# Designing a minibinder for a BrnT family toxin

The target is a BrnT family toxin from the Patescibacteria group.

Target sequence: MQGLPFDISKVEGFEWDKGNLGKNEVKHGVIKDESEQVFLNRPLWIFDDEVHSKSEKRYGALGRTNKGRKLTAFFTVRKNRIRIISIRDQSKKDKKIYQKKEVKQNEKN

Starting minibinder: MEEELKEIIEGFDDEQIEALKNLKRLAKNKDDMDSEDRKEYQRAFFIIMRAIYRDFNDSDFTYDDLEDRLEALLSLQ

The predicted pose of the binder on its target:
């Protein structure tokens, strides 16, 4: 896959406000720290979320927490900050995709 | 890659040097960070990612390449 839909290396941090703070903990048992860790750990796979990119560009991510919890996130980027919209445990389908990324990364080692 | 990364570090300003030190220190104990450490790790992570991306901002540079360079940088010394 050539190029990311946006360059995560230019990200300065995360955006949290009343609209997204605590929501995913209530709905999916994913705390704020886990949500942020997805973007700080390897492998991280980012893709376009065309279905939800109508009024604001949205992206998806497959990643893991420091303790290895595999999560699927949907987010947007505002002023070089990641705004997480939804995050939860990876589905069986997402885990299969993510496993392929894990295998490829392990072969580099 | 090691010599190339050492040249990149020579170009770091004070903020980038401090970020690299903090990232190396905190990466060793990711599971044992308190909230202040996690904030500092996150801040340092993005400072370094920006620094190493700009030095390799070529048309062929991918995110996988960026992650590999980060890993190599953290393994120096």
């Amino acid at each position: 896959m050539q190029g990311l839909p946006f360059d995560i290396s230019k990200v300065e941090g995360f955006e949290w406000d009343k609209g997204n703070l605590g929501k995913n903990e209530v709905k999916h048992g994913v705390i704020k720290d886990e949500s942020e860790q997805v973007f700080l750990n390897r492998p991280l796979w980012i893709f376009d979320d065309e279905v939800h990119s109508k009024s604001e560009k949205r992206y998806g991510a497959l990643g893991r927490t420091n303790k290895g919890r595999k999560l699927t996130a949907f987010f947007t980027v505002r002023k070089n900050r990641i705004r997480i919209i939804s995050i939860r445990d990876q589905s069986k389908k997402d885990k299969k995709i993510y496993q392929k990324k894990e295998v490829k990364q392990n072969e580099k080692n | 890659m090691e010599e190339e990364l050492k040249e990149i570090i020579e170009g770091f300003d004070d903020e980038q040097i401090e970020a690299l030190k903090n990232l190396k220190r905190l990466a060793k104990n990711k599971d044992d960070m308190d909230s202040e450490d996690r904030k500092e790790y996150q801040r340092a992570f993005f400072i370094i990612m920006r620094a190493i991306y700009r030095d390799f901002n070529d048309s062929d540079f991918t995110y996988d390449d960026l992650e590999d360079r980060l890993e190599a940088l953290l393994s120096l010394q």

All the structures and binding effects described here are computed, and none has been measured.

## Helix 4 and the loop before it

Under p.Tyr63Trp, the interface with the target is predicted to become stronger. The starting design has no reliable pose, but with tryptophan in helix 4 the binder settles, and Trp63 rests against the target's Leu4, Ile8, Leu44 and Ile46. These side chains are all hydrophobic, and the broad indole ring probably covers them better than tyrosine can. This design becomes the parent, the best so far and the base for the next swap.

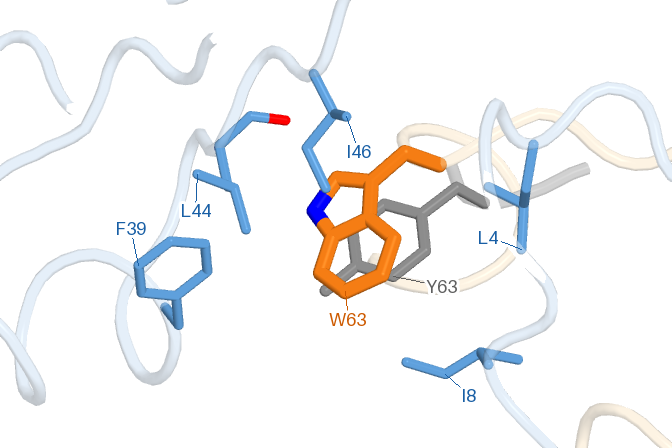
The p.Tyr63Trp swap, with the old side chain in gray, the new one in orange, and target residues Leu4, Ile8, Phe39, Leu44 and Ile46 in blue. These views use one predicted model apiece and draw its polar contacts as dashes; the text follows the consensus of the predictions, so the two can differ.

The swap p.Asp60Phe is a predicted loss for binding. The binder's Asp60 sits in a loop and only grazes the target's Gln2, yet with phenylalanine there the complex has no dependable pose. So light a contact does not explain the result, though the loop itself may prefer a small polar residue. Asp60 stays.

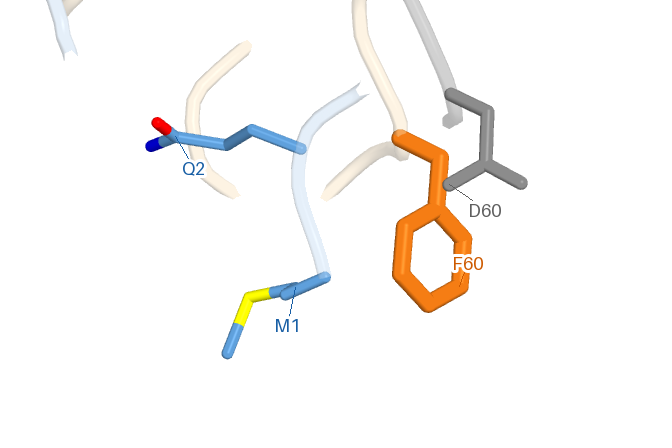
Binder position 60 in p.Asp60Phe, with target residues Met1 and Gln2.

## Helix 3 and its surroundings

Next comes p.Phe45Trp + p.Asp65Asn, which appears in the model to impair binding. In the parent, Phe45 on helix 3 leans on the target's Leu40, while Asp65 on helix 4 just reaches the target's Lys108. The variant cannot be placed with confidence. Tryptophan may be too bulky, or the lost negative charge may matter, but this step cannot separate the two. Neither swap is kept.

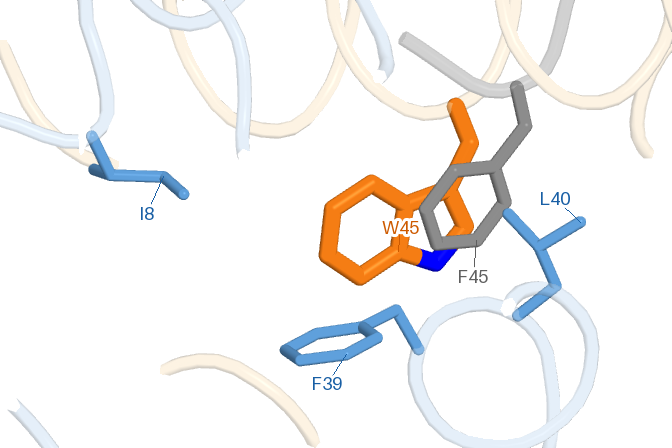
The p.Phe45Trp swap, with target residues Ile8, Phe39 and Leu40.

With p.Phe46Ile, the modeled interface becomes much weaker. The binder's Phe46 lies across the target's Val11, Glu12, Gly13 and Phe14 and also meets Leu40. Glycine has no side chain, so it leaves room for a flat ring to approach the backbone. Branched isoleucine probably cannot fill that space in the same way, and the variant has no reliable pose. Phe46 remains.

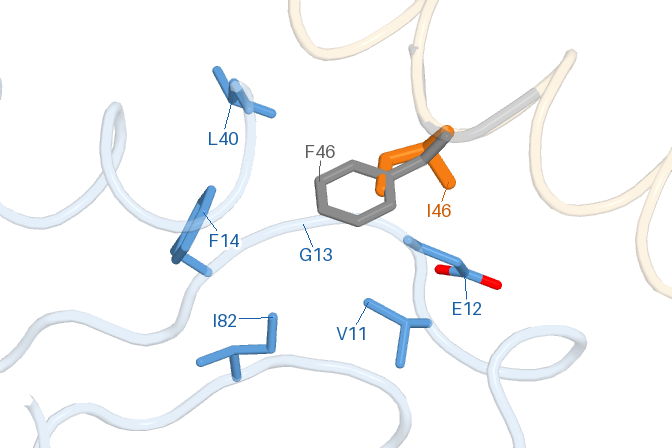
The p.Phe46Ile variant laid onto the parent's pose, with target residues Val11 to Phe14, Leu40 and Ile82.

The pair p.Arg50Tyr + p.Tyr53Gln is a large predicted loss. Further along helix 3, the parent's Arg50 rests on the target's Ser9 and hydrogen bonds to the backbone of Val11, while Tyr53 covers Leu4, Ile8 and Ser9. The variant's placement is uncertain. It gives up both a flexible hydrogen bond donor and an aromatic surface at these sites, and either could be responsible. The parent is unchanged.

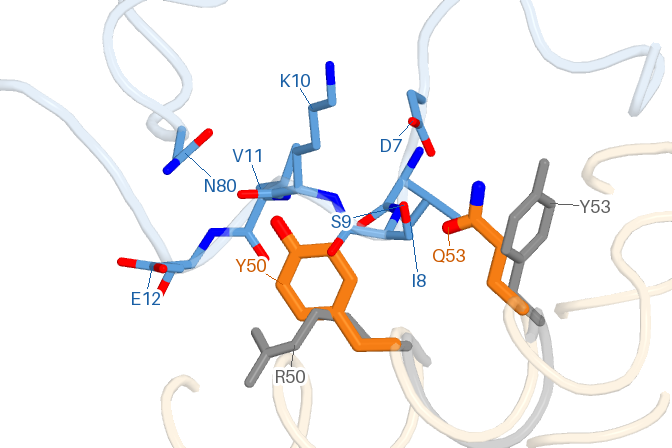
The p.Arg50Tyr + p.Tyr53Gln variant laid onto the parent's pose, with target residues Asp7 to Glu12 and Asn80.

Modeling p.Gln42Glu suggests that it impairs binding. The binder's Gln42 lies against the target's Phe14 and Leu40 and hydrogen bonds to Glu36. Glutamate has nearly the same shape, but it cannot normally donate that bond and would put a negative charge beside another. This plausibly explains why no trustworthy pose emerges, and Gln42 is retained.

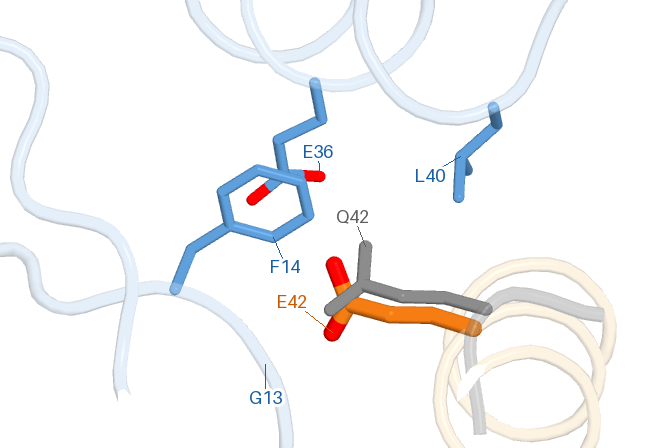
Binder position 42 in p.Gln42Glu, with target residues Gly13, Phe14, Glu36 and Leu40.

Under p.Phe46Leu, the interface is expected to become much weaker. Leucine branches further from the backbone than isoleucine does, but it too leaves the binder without a settled pose. Hydrophobicity alone therefore seems insufficient over the target's Val11 to Phe14 stretch, which appears to need the breadth and flatness of a ring. The parent keeps Phe46.

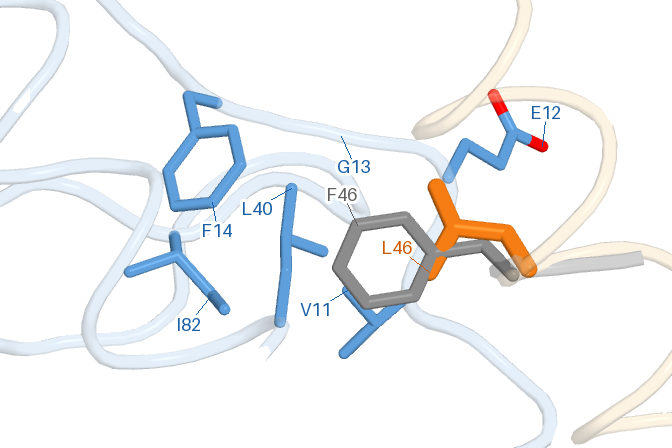
The p.Phe46Leu variant laid onto the parent's pose, with target residues Val11 to Phe14, Leu40 and Ile82.

The swap p.Arg38Met is roughly binding-neutral in the prediction. The binder's Arg38, on helix 3, forms a salt bridge with the target's Asp33, whereas methionine rests on Gln37 instead. The new packing may offset the lost charge pair, or the salt bridge may be worth little, as is common for those exposed to water. With no clear gain, Arg38 stays.

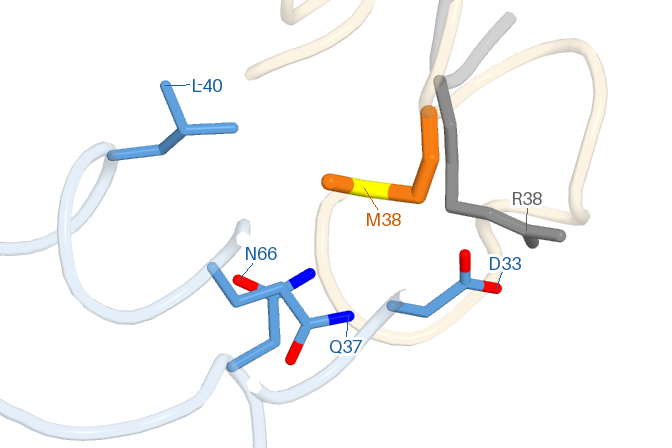
The p.Arg38Met swap, with target residues Asp33, Gln37, Leu40 and Asn66.

## The binder's loops

When p.Phe61Tyr is modeled, it appears to leave binding about the same. The binder's Phe61 only brushes the target's Gly3 and Leu4, while Tyr61 sits against Leu4 and makes a backbone-to-backbone hydrogen bond with it. Meanwhile, the binder's Gln42 and Phe46 lose their packing on the target's Leu40. The gain at one end may cancel the loss at the other, and the swap is not carried forward.

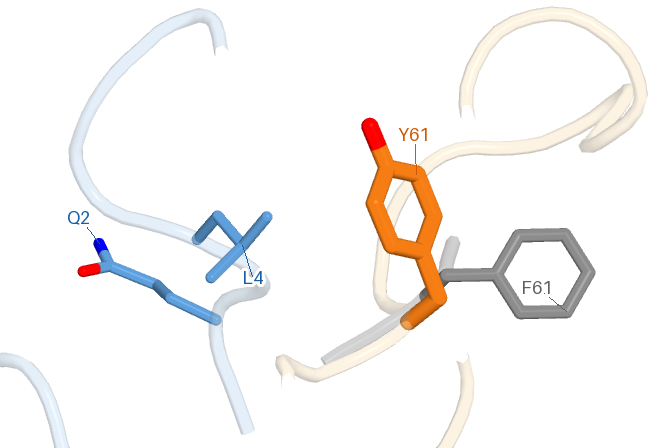
Binder position 61 in p.Phe61Tyr, with target residues Gln2 and Leu4.

With p.Asp31Glu, the computed interface becomes stronger. In the loop before helix 3, Asp31 lightly touches the target's Asn66 and Lys67, and Glu31 just skims Asn66. The side chain keeps its charge and gains a little length, but these contacts do not account for the improvement. Glu31 joins the parent.

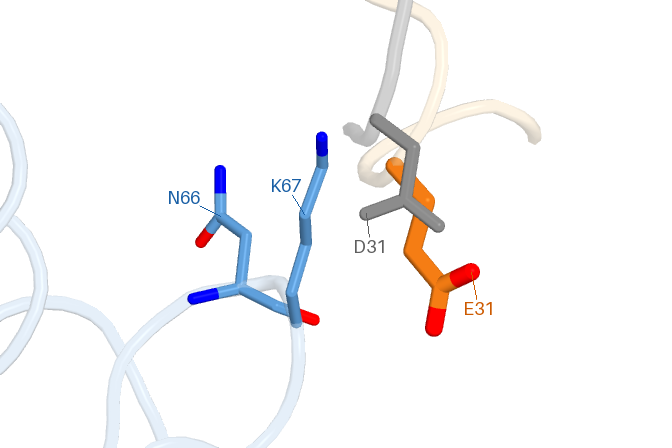
The p.Asp31Glu swap, with target residues Asn66 and Lys67.

The swap p.Phe61Pro is a predicted gain for binding. In the current parent, Phe61 already has the backbone hydrogen bond to the target's Leu4, and proline preserves it. Elsewhere, the binder's Phe46 now reaches the target's Ile82, and Thr62 meets Met1. Since tyrosine changed little and proline helps, backbone shape may matter more here than an aromatic ring, with proline stiffening the loop in a useful conformation. Pro61 is kept.

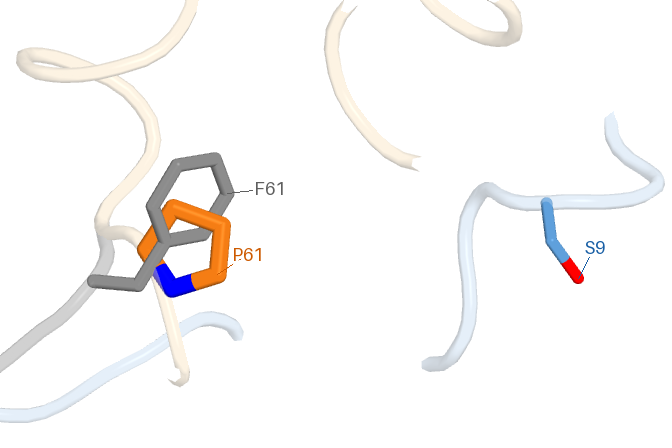
Binder position 61 in p.Phe61Pro, with target residue Ser9.

In the model, p.Ser59Gln + p.Asp64Thr appears to enhance binding. Loop position 59 has no lasting contact with the target before or after. On helix 4, Asp64 gives up a salt bridge with the target's Arg42, and Thr64 only grazes Gln105 and Lys108. However, the binder's Tyr53 gains contact with the target's Asp7, and Glu67 now packs against Pro43 and hydrogen bonds to the backbone of Leu44. The helices may be seated better, though neither swap can be credited alone. Both enter the parent.

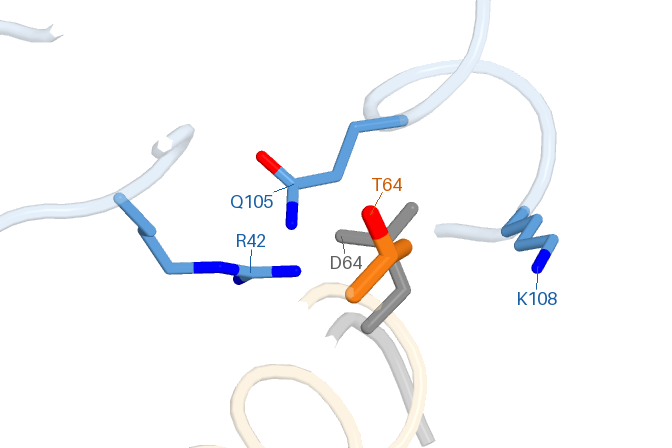
The p.Asp64Thr swap, with target residues Arg42, Gln105 and Lys108.

## Side chains on the two helices

Under p.Phe45Leu, the interface is predicted to become much weaker. The binder's Phe45 by now packs against both Phe39 and Leu40 of the target, and the leucine variant has no reliable pose. A smaller, nonaromatic side chain probably leaves this patch underfilled. Tryptophan also fared worse, albeit alongside another swap, so phenylalanine may be close to the ideal size. It stays.

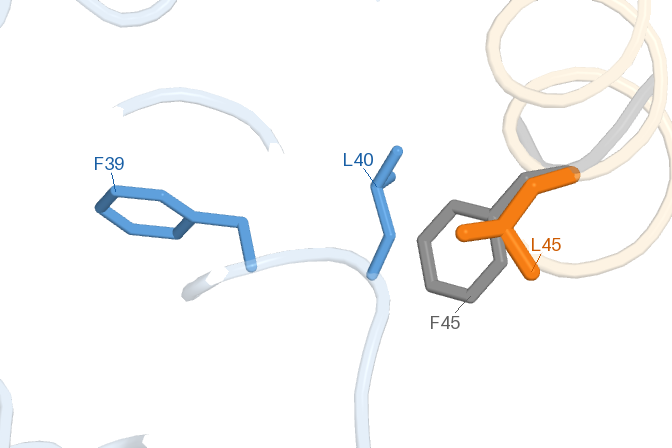
The p.Phe45Leu variant laid onto the parent's pose, with target residues Phe39 and Leu40.

The swap p.Leu66Arg is a large computed loss. Leu66 on helix 4 lightly touches the target's Leu4 and Ile8, and arginine does likewise while also brushing Ser9. The larger changes are on helix 3: Phe46 loses the target's Ile82, Tyr53 loses Asp7, and Arg54 loses a hydrogen bond to the backbone of Ser9. A long, charged side chain beside the hydrophobic patch may disturb how the neighboring helix sits. Leu66 is retained.

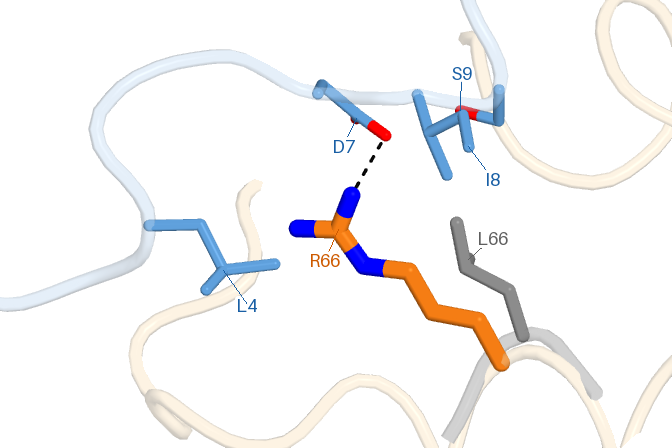
The p.Leu66Arg swap, with target residues Leu4, Asp7, Ile8 and Ser9.

Modeling p.Glu71Tyr suggests that it enhances binding. Both the old and new side chains, on helix 4, lie against the target's Arg42. An aromatic ring can stack on arginine's flat, charged tip, which may suit this spot better than glutamate does. The gain comes even though the binder's Glu67 loses a hydrogen bond to the target's Gln105 and Asp68 loses a salt bridge with Arg42. Tyr71 is carried forward.

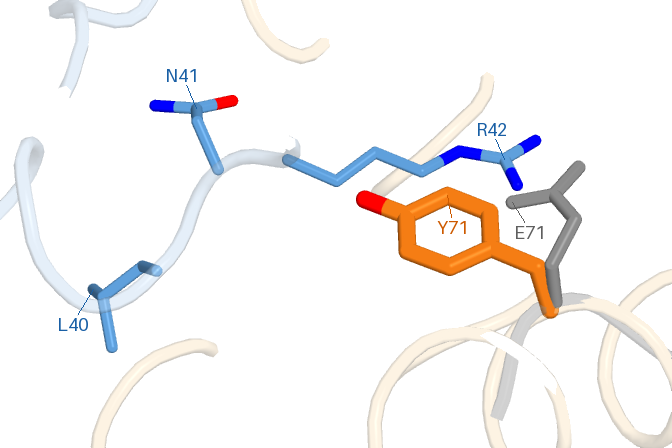
Binder position 71 in p.Glu71Tyr, with target residues Leu40, Asn41 and Arg42.

## The approach to helix 4

With p.Asp60Gly, the modeled interface becomes much weaker. The binder's Asp60 makes only glancing contact with the target's Gly3 and Leu4, yet the glycine variant cannot be confidently positioned. Both a bulky replacement and a tiny one have now fared worse. Aspartate may help shape the loop that presents Pro61 to the target, although the contacts do not establish this. Asp60 remains.

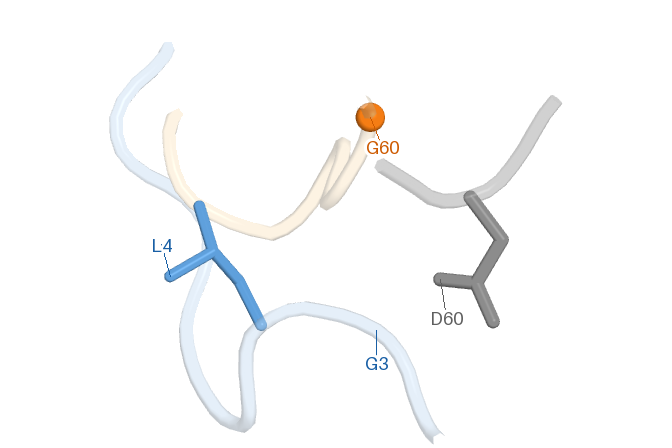
The p.Asp60Gly variant laid onto the parent's pose, with target residues Gly3 and Leu4.

## Where the helices meet the target's loops

The swap p.Glu67Ile is a large predicted loss for binding. The binder's Glu67 lies along the target's Arg42 and Pro43 and hydrogen bonds to the backbone of Leu44. Isoleucine cannot make that bond, holds no steady contact, and the whole binder shifts. Its Phe56 finds the target's Ile8, and Asn57 finds Trp45 and the backbone of Ile46. But Phe46 leaves Ile82, and the hydrogen bonds from Lys30 to the Leu40 backbone and from Pro61 to Leu4 disappear. Glu67 seems to fix the binder's position, and it stays.

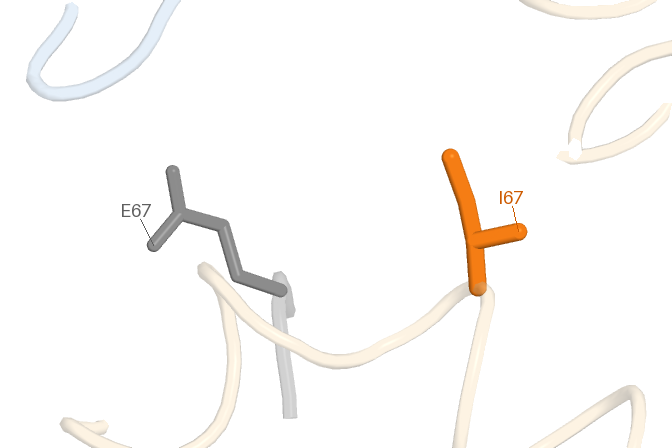
The p.Glu67Ile swap, with the parent laid onto the variant's pose and no target residue near enough to draw.

When p.Tyr53Leu is modeled, it appears to impair binding severely. Leucine still touches the target's Ile8 and Ser9 but no longer reaches Leu4, and the binder's Pro61 loses its backbone bond to that same residue. The binder's Phe46 trades contact with Glu12 for Ile8, while Arg50 lets go of Lys10. Tyrosine's reach probably helps hold the target's N-terminal segment in place, which also fits the earlier pair containing p.Tyr53Gln. The parent keeps Tyr53.

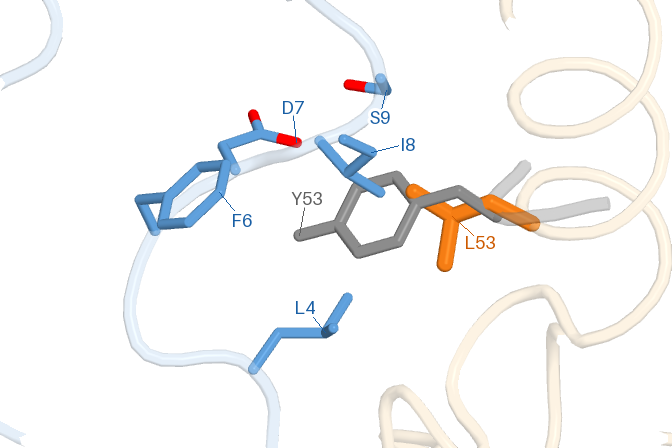
The p.Tyr53Leu swap, with target residues Leu4, Phe6, Asp7, Ile8 and Ser9.

Under p.Glu67Ile + p.Leu74Val, the interface is expected to become much weaker. Position 74 on helix 4 has no steady target contact as either leucine or valine. Ile67 again fails to replace the glutamate's contacts, and the pose moves. The binder's Lys30 loses its hydrogen bonds to the target's Leu40 and Asn66, and Pro61 loses its bond to Leu4. Since p.Glu67Ile alone produces a large loss, it is the likely cause, and Val74 does not rescue it. Neither is kept.

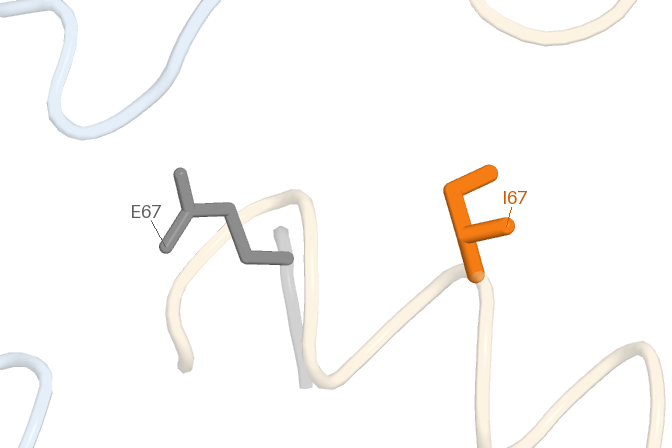
The p.Glu67Ile swap from this pair, with the parent laid onto the variant's pose and no target residue near enough to draw.

## What this target wants from a binder

The best design carries p.Asp31Glu + p.Ser59Gln + p.Asp60's neighbor p.Phe61Pro + p.Tyr63Trp + p.Asp64Thr + p.Glu71Tyr. It is predicted to bind far better than the start, and its interface is modeled with confidence.

Final minibinder: MEEELKEIIEGFDDEQIEALKNLKRLAKNKEDMDSEDRKEYQRAFFIIMRAIYRDFNDQDPTWTDLEDRLYALLSLQ

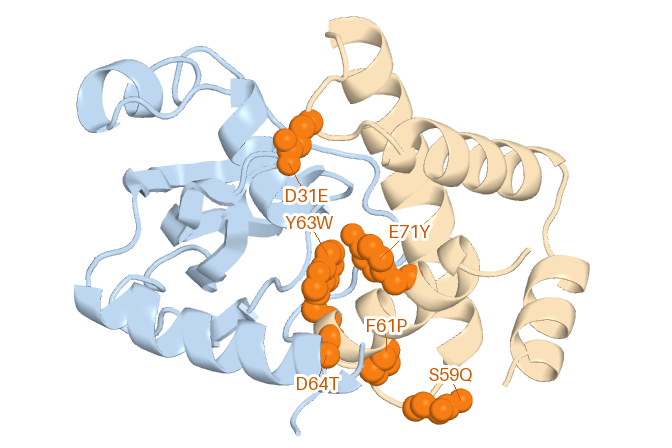
The final complex, with the target in pale blue, the binder in pale orange, and side chains that differ from the start as orange spheres.

The predictions favor aromatic side chains at the heart of the interface. The binder's Trp63 and Tyr53 cover the target's Leu4 and Ile8, with Trp63 extending to Leu44 and Ile46 and Leu66 adding a hydrophobic contact on Ile8. The binder's Phe45 sits on Phe39 and Leu40, and Phe46 spans Val11 to Phe14, Leu40 and Ile82. Toward the edge, tyrosine at binder position 71 is preferred to glutamate against the target's Arg42.

Around these, the models favor well-placed hydrogen bonds: a neutral amide at binder position 42 facing the target's Glu36, glutamate at 67 for the Leu44 backbone, and proline at 61 keeping the backbone bond to Leu4. The binder's Arg50 and Lys30 also bond to the target's backbone, though neither was tested alone. Salt bridges look more negotiable, since those from binder positions 38 and 64 could be given up without an overall predicted loss.

The computed results argue against aliphatic replacements for the rings at binder positions 45, 46 and 53, a negative charge at 42, arginine at 66 and isoleucine at 67. They also argue against phenylalanine or glycine at 60, where aspartate is favored despite making so little contact with the target.